Side-chain changes in an antibody Fv modelled against a RelE/ParE family toxin

The target was a type II toxin-antitoxin system toxin of the RelE/ParE family from Sedimentibacter sp., possibly a single domain of the protein.

Target sequence: MTMKISILRLAKDDLKEIHIHLSGFGEKPSEKFRESFKKFCTNVKDNPPMYGQYKYNPVYRKAVILYDYLIFYQVDEDNNTVKIYRVLHGKRNTENFI

Starting Fv: VH: DVQLQESGPSLVKPSQTLSLTCSVTGDSITSGFWSWIRKFPGNRLEYMGYVSYLGNTFYNPSLKSRISITRDTSKNQYYLDLNSVTTEDTATYYCANDGGSYWGQGTLVTVSA VL: DIVLTQSPATLSVTPGNSVSLSCRASQSVVDFVHWYQQKSHESPRLLIKATDELVSGIPSRFSGSGSGTDFTLSINSVETEDFGMYFCQQILSYPLTFGGGTKLEIK

Here is the predicted structure of the unmutated complex.
Amino acid sequence: MTMKISILRLAKDDLKEIHIHLSGFGEKPSEKFRESFKKFCTNVKDNPPMYGQYKYNPVYRKAVILYDYLIFYQVDEDNNTVKIYRVLHGKRNTENFI
Amino acid sequence: DVQLQESGPSLVKPSQTLSLTCSVTGDSITSGFWSWIRKFPGNRLEYMGYVSYLGNTFYNPSLKSRISITRDTSKNQYYLDLNSVTTEDTATYYCANDGGSYWGQGTLVTVSA
Amino acid sequence: DIVLTQSPATLSVTPGNSVSLSCRASQSVVDFVHWYQQKSHESPRLLIKATDELVSGIPSRFSGSGSGTDFTLSINSVETEDFGMYFCQQILSYPLTFGGGTKLEIK
Repeated sequence: MTMKISILRLAKDDLKEIHIHLSGFGEKPSEKFRESFKKFCTNVKDNPPMYGQYKYNPVYRKAVILYDYLIFYQVDEDNNTVKIYRVLHGKRNTENFI
Repeated sequence: DVQLQESGPSLVKPSQTLSLTCSVTGDSITSGFWSWIRKFPGNRLEYMGYVSYLGNTFYNPSLKSRISITRDTSKNQYYLDLNSVTTEDTATYYCANDGGSYWGQGTLVTVSA
Repeated sequence: DIVLTQSPATLSVTPGNSVSLSCRASQSVVDFVHWYQQKSHESPRLLIKATDELVSGIPSRFSGSGSGTDFTLSINSVETEDFGMYFCQQILSYPLTFGGGTKLEIK
């Protein structure tokens, strides 16, 4: 049974901001980010607890992907869903976590 | 066609706040990331920070808490405030989109007693 | 901060000849380097995005290459309008940083 991905509203807004930002630098930065995010989604569908729990709020798990972006997510086993809550840049948003 | 234009004083005394305005035409500042960059005598460029289309900011840690970048979406302008300036802050100041495709003409700001 | 070292500091060339300008990063920036031209009393002009993406309106005699820590801007058959300063910028890690520049001058 494959887990499904649910991207929550705040994470969708985060992804839009990232797309706008990286597209300003060229096509390759935006493409590489999308591939890195897609790879994350594939990994967590196959192995939901693959990444460690977030130290300050262990309800969430934290993955690090290309460009030091942090993906905060939760595994909802009852609904067979990986919920992505935030996608934030670690160096720019370090103190502004969920 | 996107155009950026810096405005503000060309001379500021030490310990004062350097305040600059970037006026943007041809695009909305709610559509991208907008930054300040300065060029010191001797051709050294320094990235100062940005304000995003949502109003989020990044500041170069080298400027510590002296820098503030704000915006006024109704005027399509964004602003630089640099507090407690010294002669080391003498530079040509540029506004630019963060991706580097559009730059203002630059404005020389001299910090002198 | 990622340091970018540009070499040579000055490059003298006869119009019609080709040149290469070097930018070396203190750590890998993957392929995230911009190249700018700046002439006297002008603002920087973006030439190349992300290592090798030529900006619309920039002559095809300009090209970029590299990856990791070593990057090159090439100008095939330099024209008189090409003389001026050239800067690289890494766009991977904040704060964004610039190289010290290479001055391209007429020989």

The site comprised a largely helical stretch from K16 to K32, together with strand and loop residues around Y67 and from H89 to R92. Binder residues carry the prefix H: (heavy chain) or L: (light chain), target residues carry none, and numbering is sequential along each chain. All structures and outcomes were computed, so every verdict rests on prediction rather than assay. The starting Fv served as the initial running best.

(1) The change L:E53W in CDR-L2 was predicted to bind much more weakly than the running best. The glutamate had lain against E27 and K28 and hydrogen-bonded to their backbone. With tryptophan, no reliable complex was obtained, so the idea that its large ring crowded this surface remains an inference.

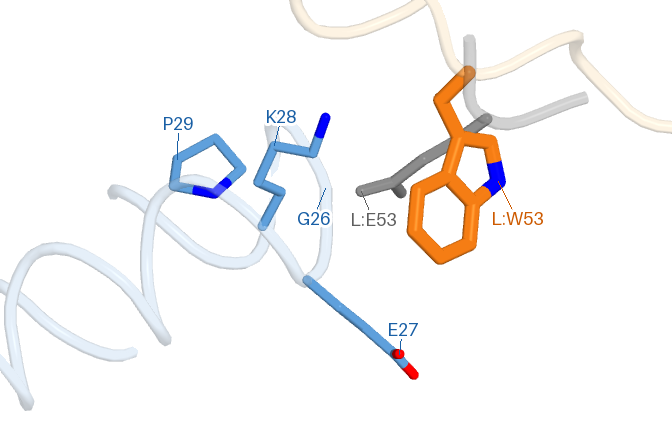
L:E53W beside G26, E27, K28 and P29, with the old side chain in gray, the new one in orange and target residues in blue. These views use one predicted model apiece and draw its polar contacts as dashes; the description keeps to bonds found in a majority of the models.

(2) L:Y94F in CDR-L3 left predicted binding about the same. The tyrosine had hydrogen-bonded to H21 and touched both H21 and R92, whereas phenylalanine rested on H21 and H89. New contacts elsewhere, including a hydrogen bond from L:S93 to D68, may have offset the missing hydroxyl.

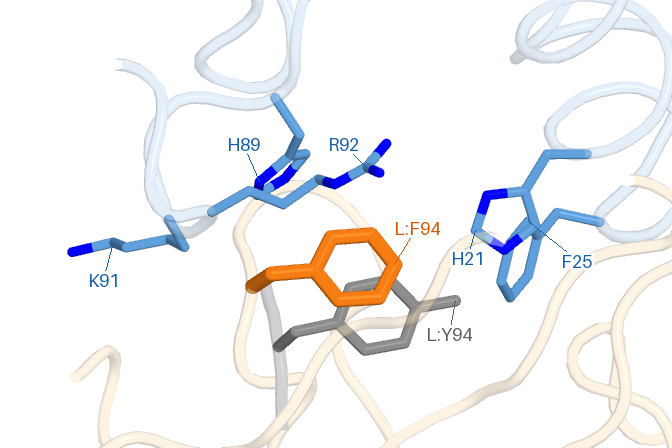
L:Y94F with H21, F25, H89, K91 and R92.

(3) With H:Y50F in CDR-H2, predicted binding was again essentially unchanged. The ring still met H21 and R92, although the hydrogen bond to R92 disappeared and H:F33 lost touch with I20. The hydroxyl therefore seemed dispensable.

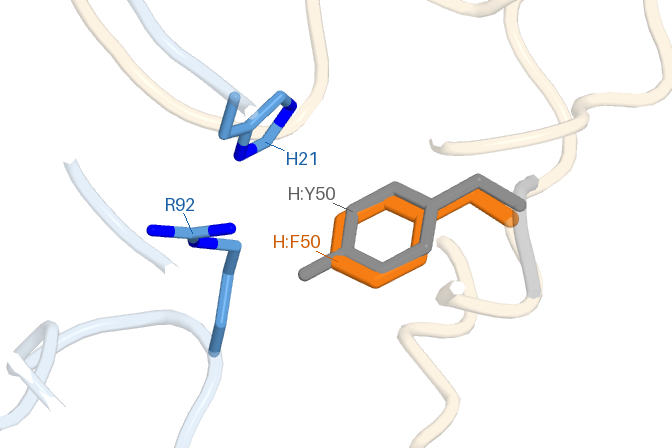
H:Y50F beside H21 and R92.

(4) The variant carrying H:G99R in CDR-H3 was predicted to bind far more weakly. The glycine had only grazed G24 and F25, and the arginine variant could not be placed on the target with confidence. A long, charged side chain probably had no room where the loop approached the helix.

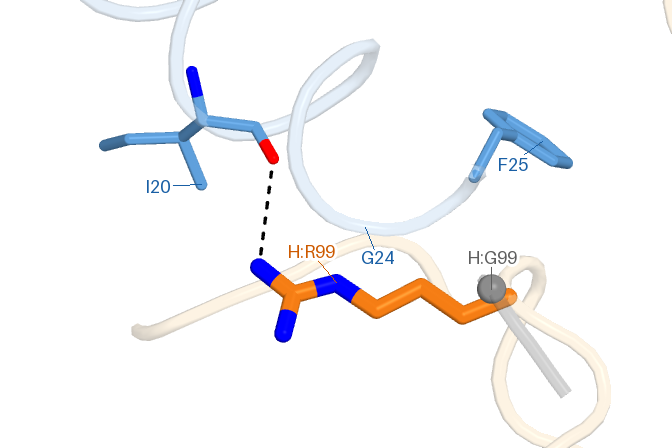
H:G99R near I20, G24 and F25.

(5) L:I91L in CDR-L3 made no appreciable difference to predicted binding. Leucine covered F25 as isoleucine had, consistent with either hydrophobic isomer suiting that aromatic ring. Elsewhere, CDR-L1 gained contacts with Y67 and L22, while hydrogen bonds from H:N56 to E17 and from the L:A50 backbone to K28 were among the losses.

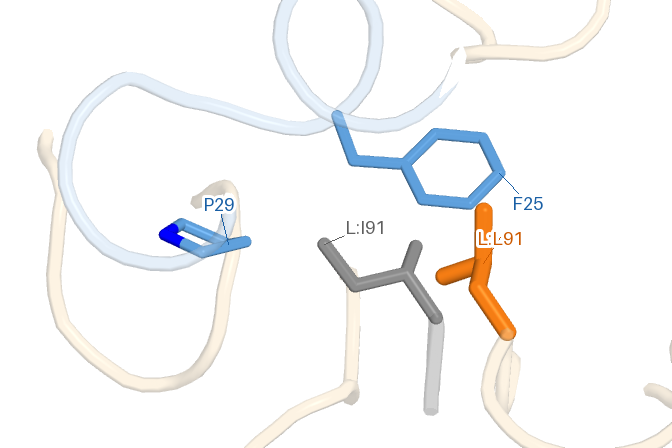
L:I91L with F25 and P29.

(6) For L:Y94L, predicted binding stayed level with the running best. Leucine gave up the tyrosine's contacts with H21 and R92, but settled against H89 and K91 and formed a backbone hydrogen bond to K91, which may have compensated. In the same model, L:E53 lost its hydrogen bonds to the target backbone.

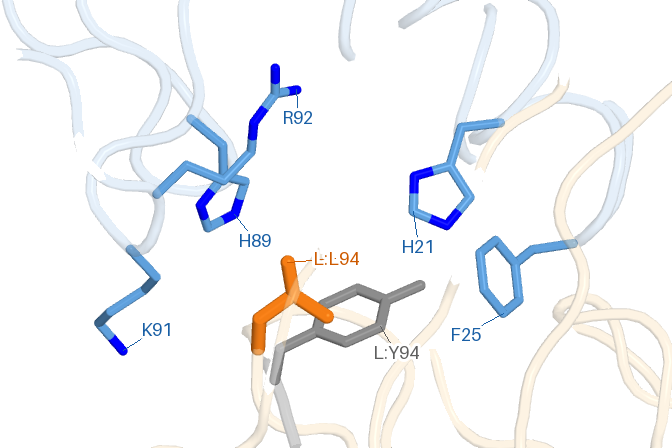
L:Y94L among H21, F25, H89, K91 and R92.

(7) H:D98E in CDR-H3 was predicted to bind more tightly and became the running best. Glutamate preserved the aspartate's hydrogen bond to H21 and also reached F25. Its extra methylene plausibly supplied nonpolar contact without sacrificing the carboxylate, outweighing the loss of contacts between H:Y50 and H21 and between H:N56 and E17.

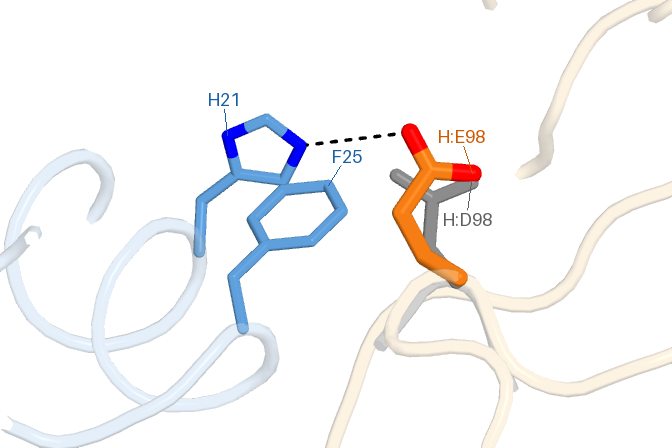
H:D98E beside H21 and F25.

(8) Made on this new background, H:F33R in CDR-H1 was predicted to bind much more weakly. The phenylalanine had lain across E17, I20 and H21 on one face of the helix, and no dependable binding arrangement emerged with arginine. Despite the nearby acidic E17, a flexible cation was apparently a poor substitute for a flat, nonpolar ring.

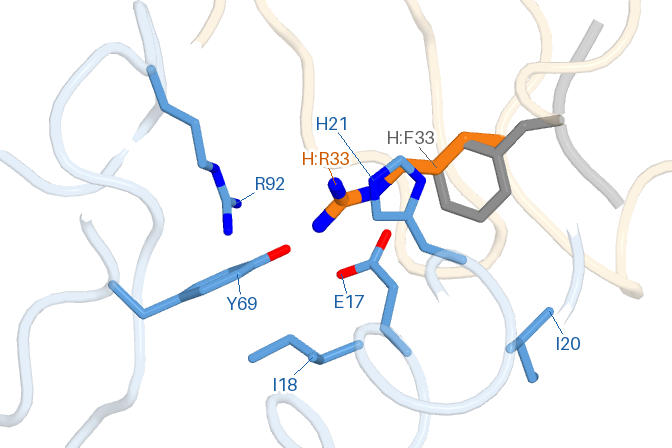
H:F33R with E17, I18, I20, H21, Y69 and R92.

(9) A variant with H:Y50R was likewise predicted to bind far more weakly. The tyrosine had leaned on R92 and hydrogen-bonded to it, while arginine left the complex poorly defined. Since phenylalanine had been tolerated here, the likely causes were loss of the ring and a positive charge placed beside R92.

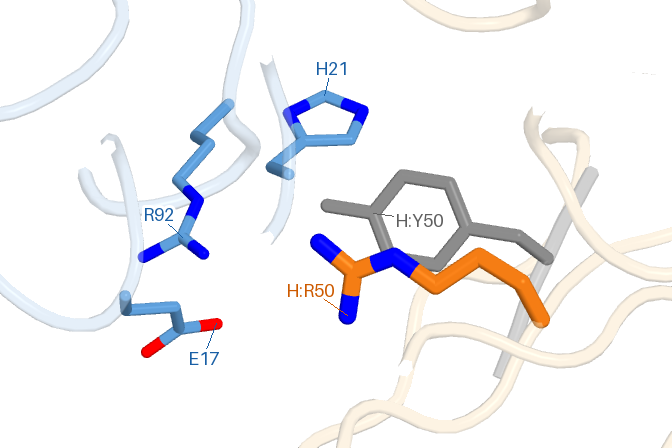
H:Y50R near E17, H21 and R92.

(10) L:F32L in CDR-L1 was predicted to bind much more tightly, and it joined H:D98E in the running best. Leucine retained the contacts with P29 and Y67 but not that with K32. Its neighbours engaged Y67, L:V30 by packing and L:D31 by a hydrogen bond, and L:E53 reached G26. The smaller side chain may have let the loop seat better, although hydrogen bonds to K28 and K91 and the contact of L:L96 with F25 were lost.

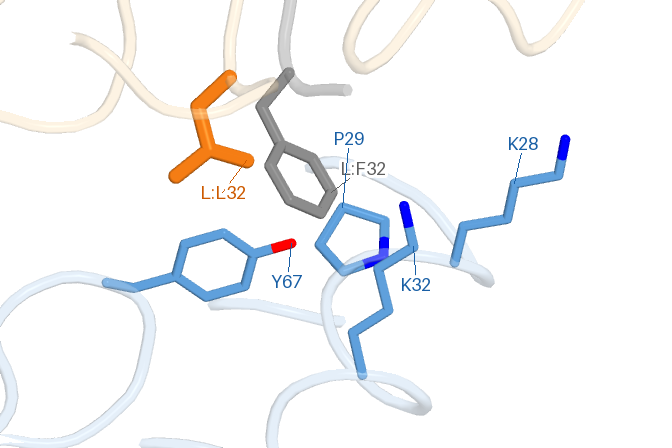
L:F32L with K28, P29, K32 and Y67.

(11) Removing a side chain through L:E53G left predicted binding much as it was. Glycine made no lasting contact, whereas glutamate had touched G26 and K28 and hydrogen-bonded to the backbone of E27 and K28. Those interactions evidently added little, perhaps because water could satisfy the same groups.

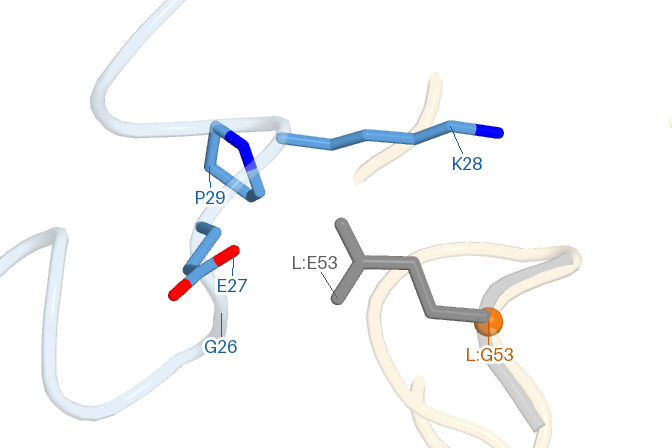
L:E53G beside G26, E27, K28 and P29.

(12) With L:L92N in CDR-L3, the Fv was predicted to bind more tightly, and the change was carried forward. Asparagine kept the backbone hydrogen bond to H89 and relinquished the leucine's contact with Y67. Meanwhile, framework residue L:K49 reached F25 and L:Y94 reached K91. As the amide made no new contact itself, the benefit may have been indirect.

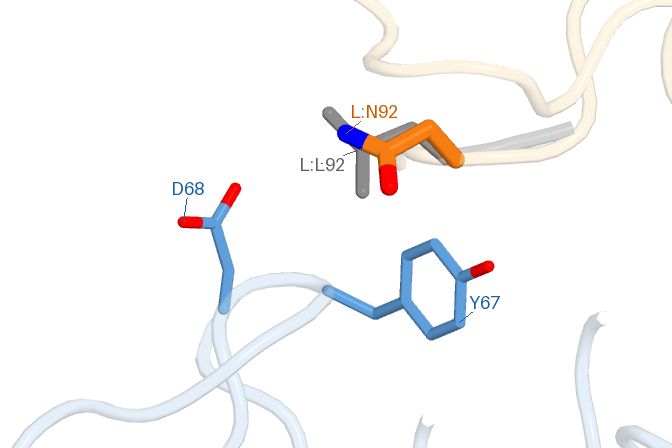
L:L92N near Y67 and D68.

(13) Repeated on the updated running best, L:Y94L was predicted to bind much more weakly. The tyrosine had hydrogen-bonded to H21 and touched H21, K91 and R92. Leucine touched only K91, and H:F58 also lost R92; hydrogen bonds gained from H:E98 to H21 and from L:N92 to D68 did not suffice. Unlike in variant 6, the leucine gained neither the H89 contact nor the backbone bond to K91, which may explain why the same change now carried a cost.

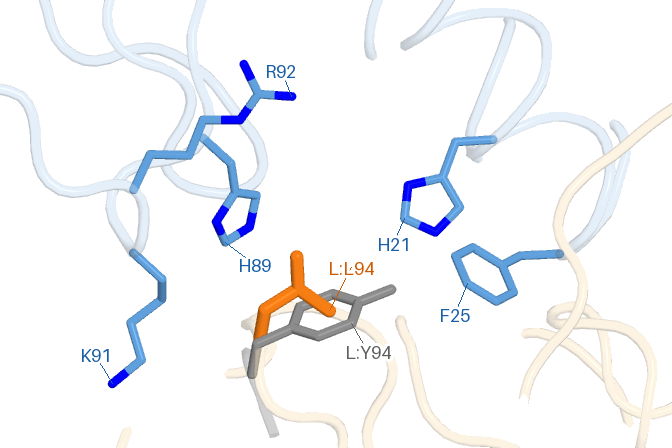
L:Y94L with H21, F25, H89, K91 and R92.

(14) L:E53G, also repeated, had no clear effect on predicted binding. All of the glutamate's contacts with G26, E27 and K28 vanished, as did that of L:K49 with F25. A side chain with many contacts thus appeared expendable in this background too.

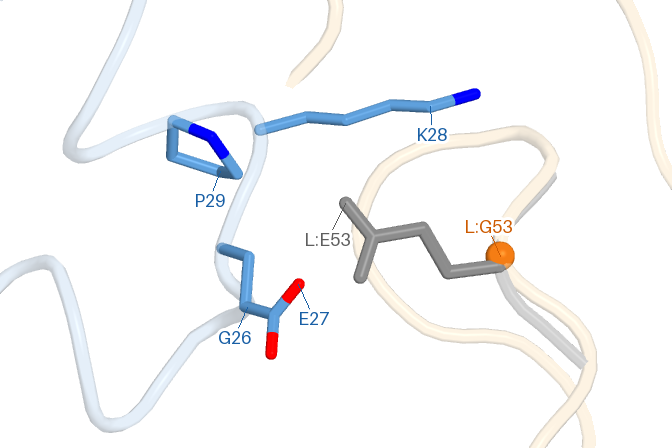
L:E53G near G26, E27, K28 and P29.

(15) The L:I91E variant was predicted to bind far more weakly. Glutamate still touched F25, as isoleucine had, and even added a hydrogen bond to H21. Given that leucine had been tolerated, the probable penalty was the burial of a charge against a hydrophobic ring, which the new bond could not repay.

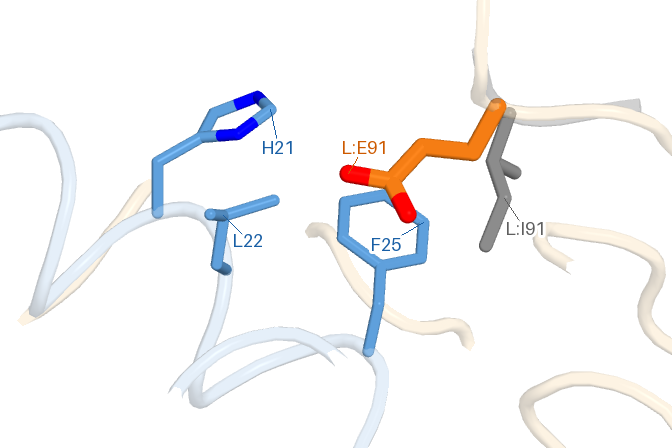
L:I91E with H21, L22 and F25.

(16) In the current background, L:E53W was predicted to bind more weakly. Tryptophan only brushed E27 and K28, without the glutamate's hydrogen bonds, and L:K49 lost F25. Glycine had shed the same interactions harmlessly, so bulk was the more likely cause, both here and in variant 1.

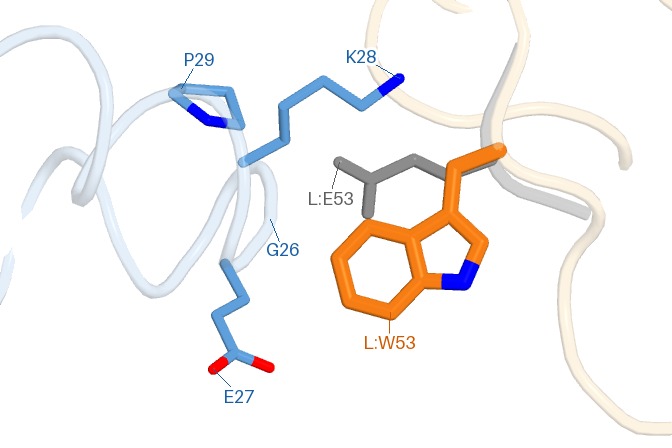
L:E53W with G26, E27, K28 and P29.

(17) L:L32I was predicted to bind more weakly than the running best. Isoleucine kept the contact with Y67 but lost that with P29. The two residues are isomers, so shape was probably responsible: branching closer to the backbone may have prevented isoleucine from bridging both target residues.

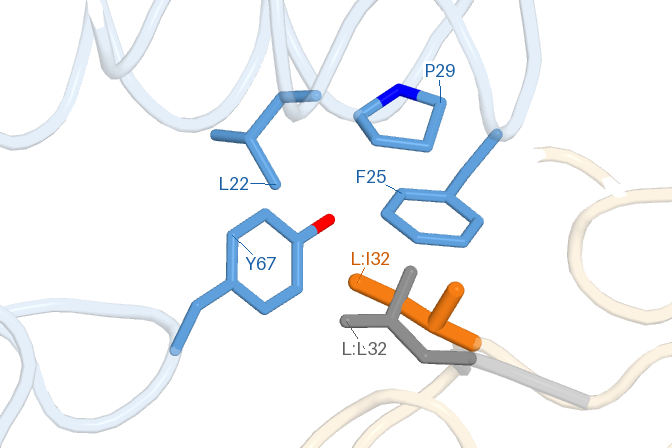
L:L32I among L22, F25, P29 and Y67.

The best design overall was variant 12, which combined H:D98E, L:F32L and L:L92N and was predicted to bind much more tightly than the starting Fv. Its interface was modelled with confidence, and in it H:E98 kept the F25 contact but no longer hydrogen-bonded to H21.

Final Fv: VH: DVQLQESGPSLVKPSQTLSLTCSVTGDSITSGFWSWIRKFPGNRLEYMGYVSYLGNTFYNPSLKSRISITRDTSKNQYYLDLNSVTTEDTATYYCANEGGSYWGQGTLVTVSA VL: DIVLTQSPATLSVTPGNSVSLSCRASQSVVDLVHWYQQKSHESPRLLIKATDELVSGIPSRFSGSGSGTDFTLSINSVETEDFGMYFCQQINSYPLTFGGGTKLEIK

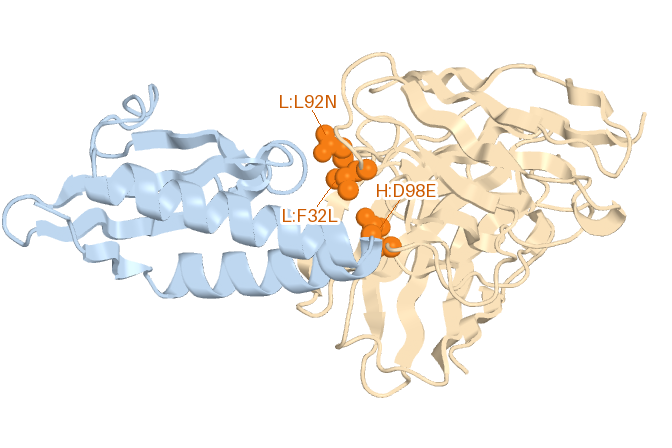
The whole final complex, with the target in pale blue, the binder in pale orange and side chains that differ from the start as orange spheres.

Against this target, the predictions favored well-fitted nonpolar contact around a few residues. They supported an aromatic ring at H:33 over E17, I20 and H21, and tyrosine or phenylalanine at H:50 against R92. Around F25, they favored isoleucine or leucine at L:91 and the longer reach of glutamate at H:98. Leucine at L:32, spanning P29 and Y67, was preferred to both phenylalanine and isoleucine, and asparagine was preferred to leucine at L:92. Tyrosine was the safest choice at L:94, facing H21, K91 and R92, because tolerance of leucine depended on the background. Salt bridges from L:D31 to K32 and from L:D52 to K28 were present in both the starting and final models, but were not tested directly.

The predictions disfavored arginine at H:33, H:50 and H:99, an acidic residue at L:91, and tryptophan at L:53, where even glycine was sufficient. Hydrogen bonds alone were a poor guide: several were lost without predicted cost, and gaining one did not rescue an ill-suited side chain.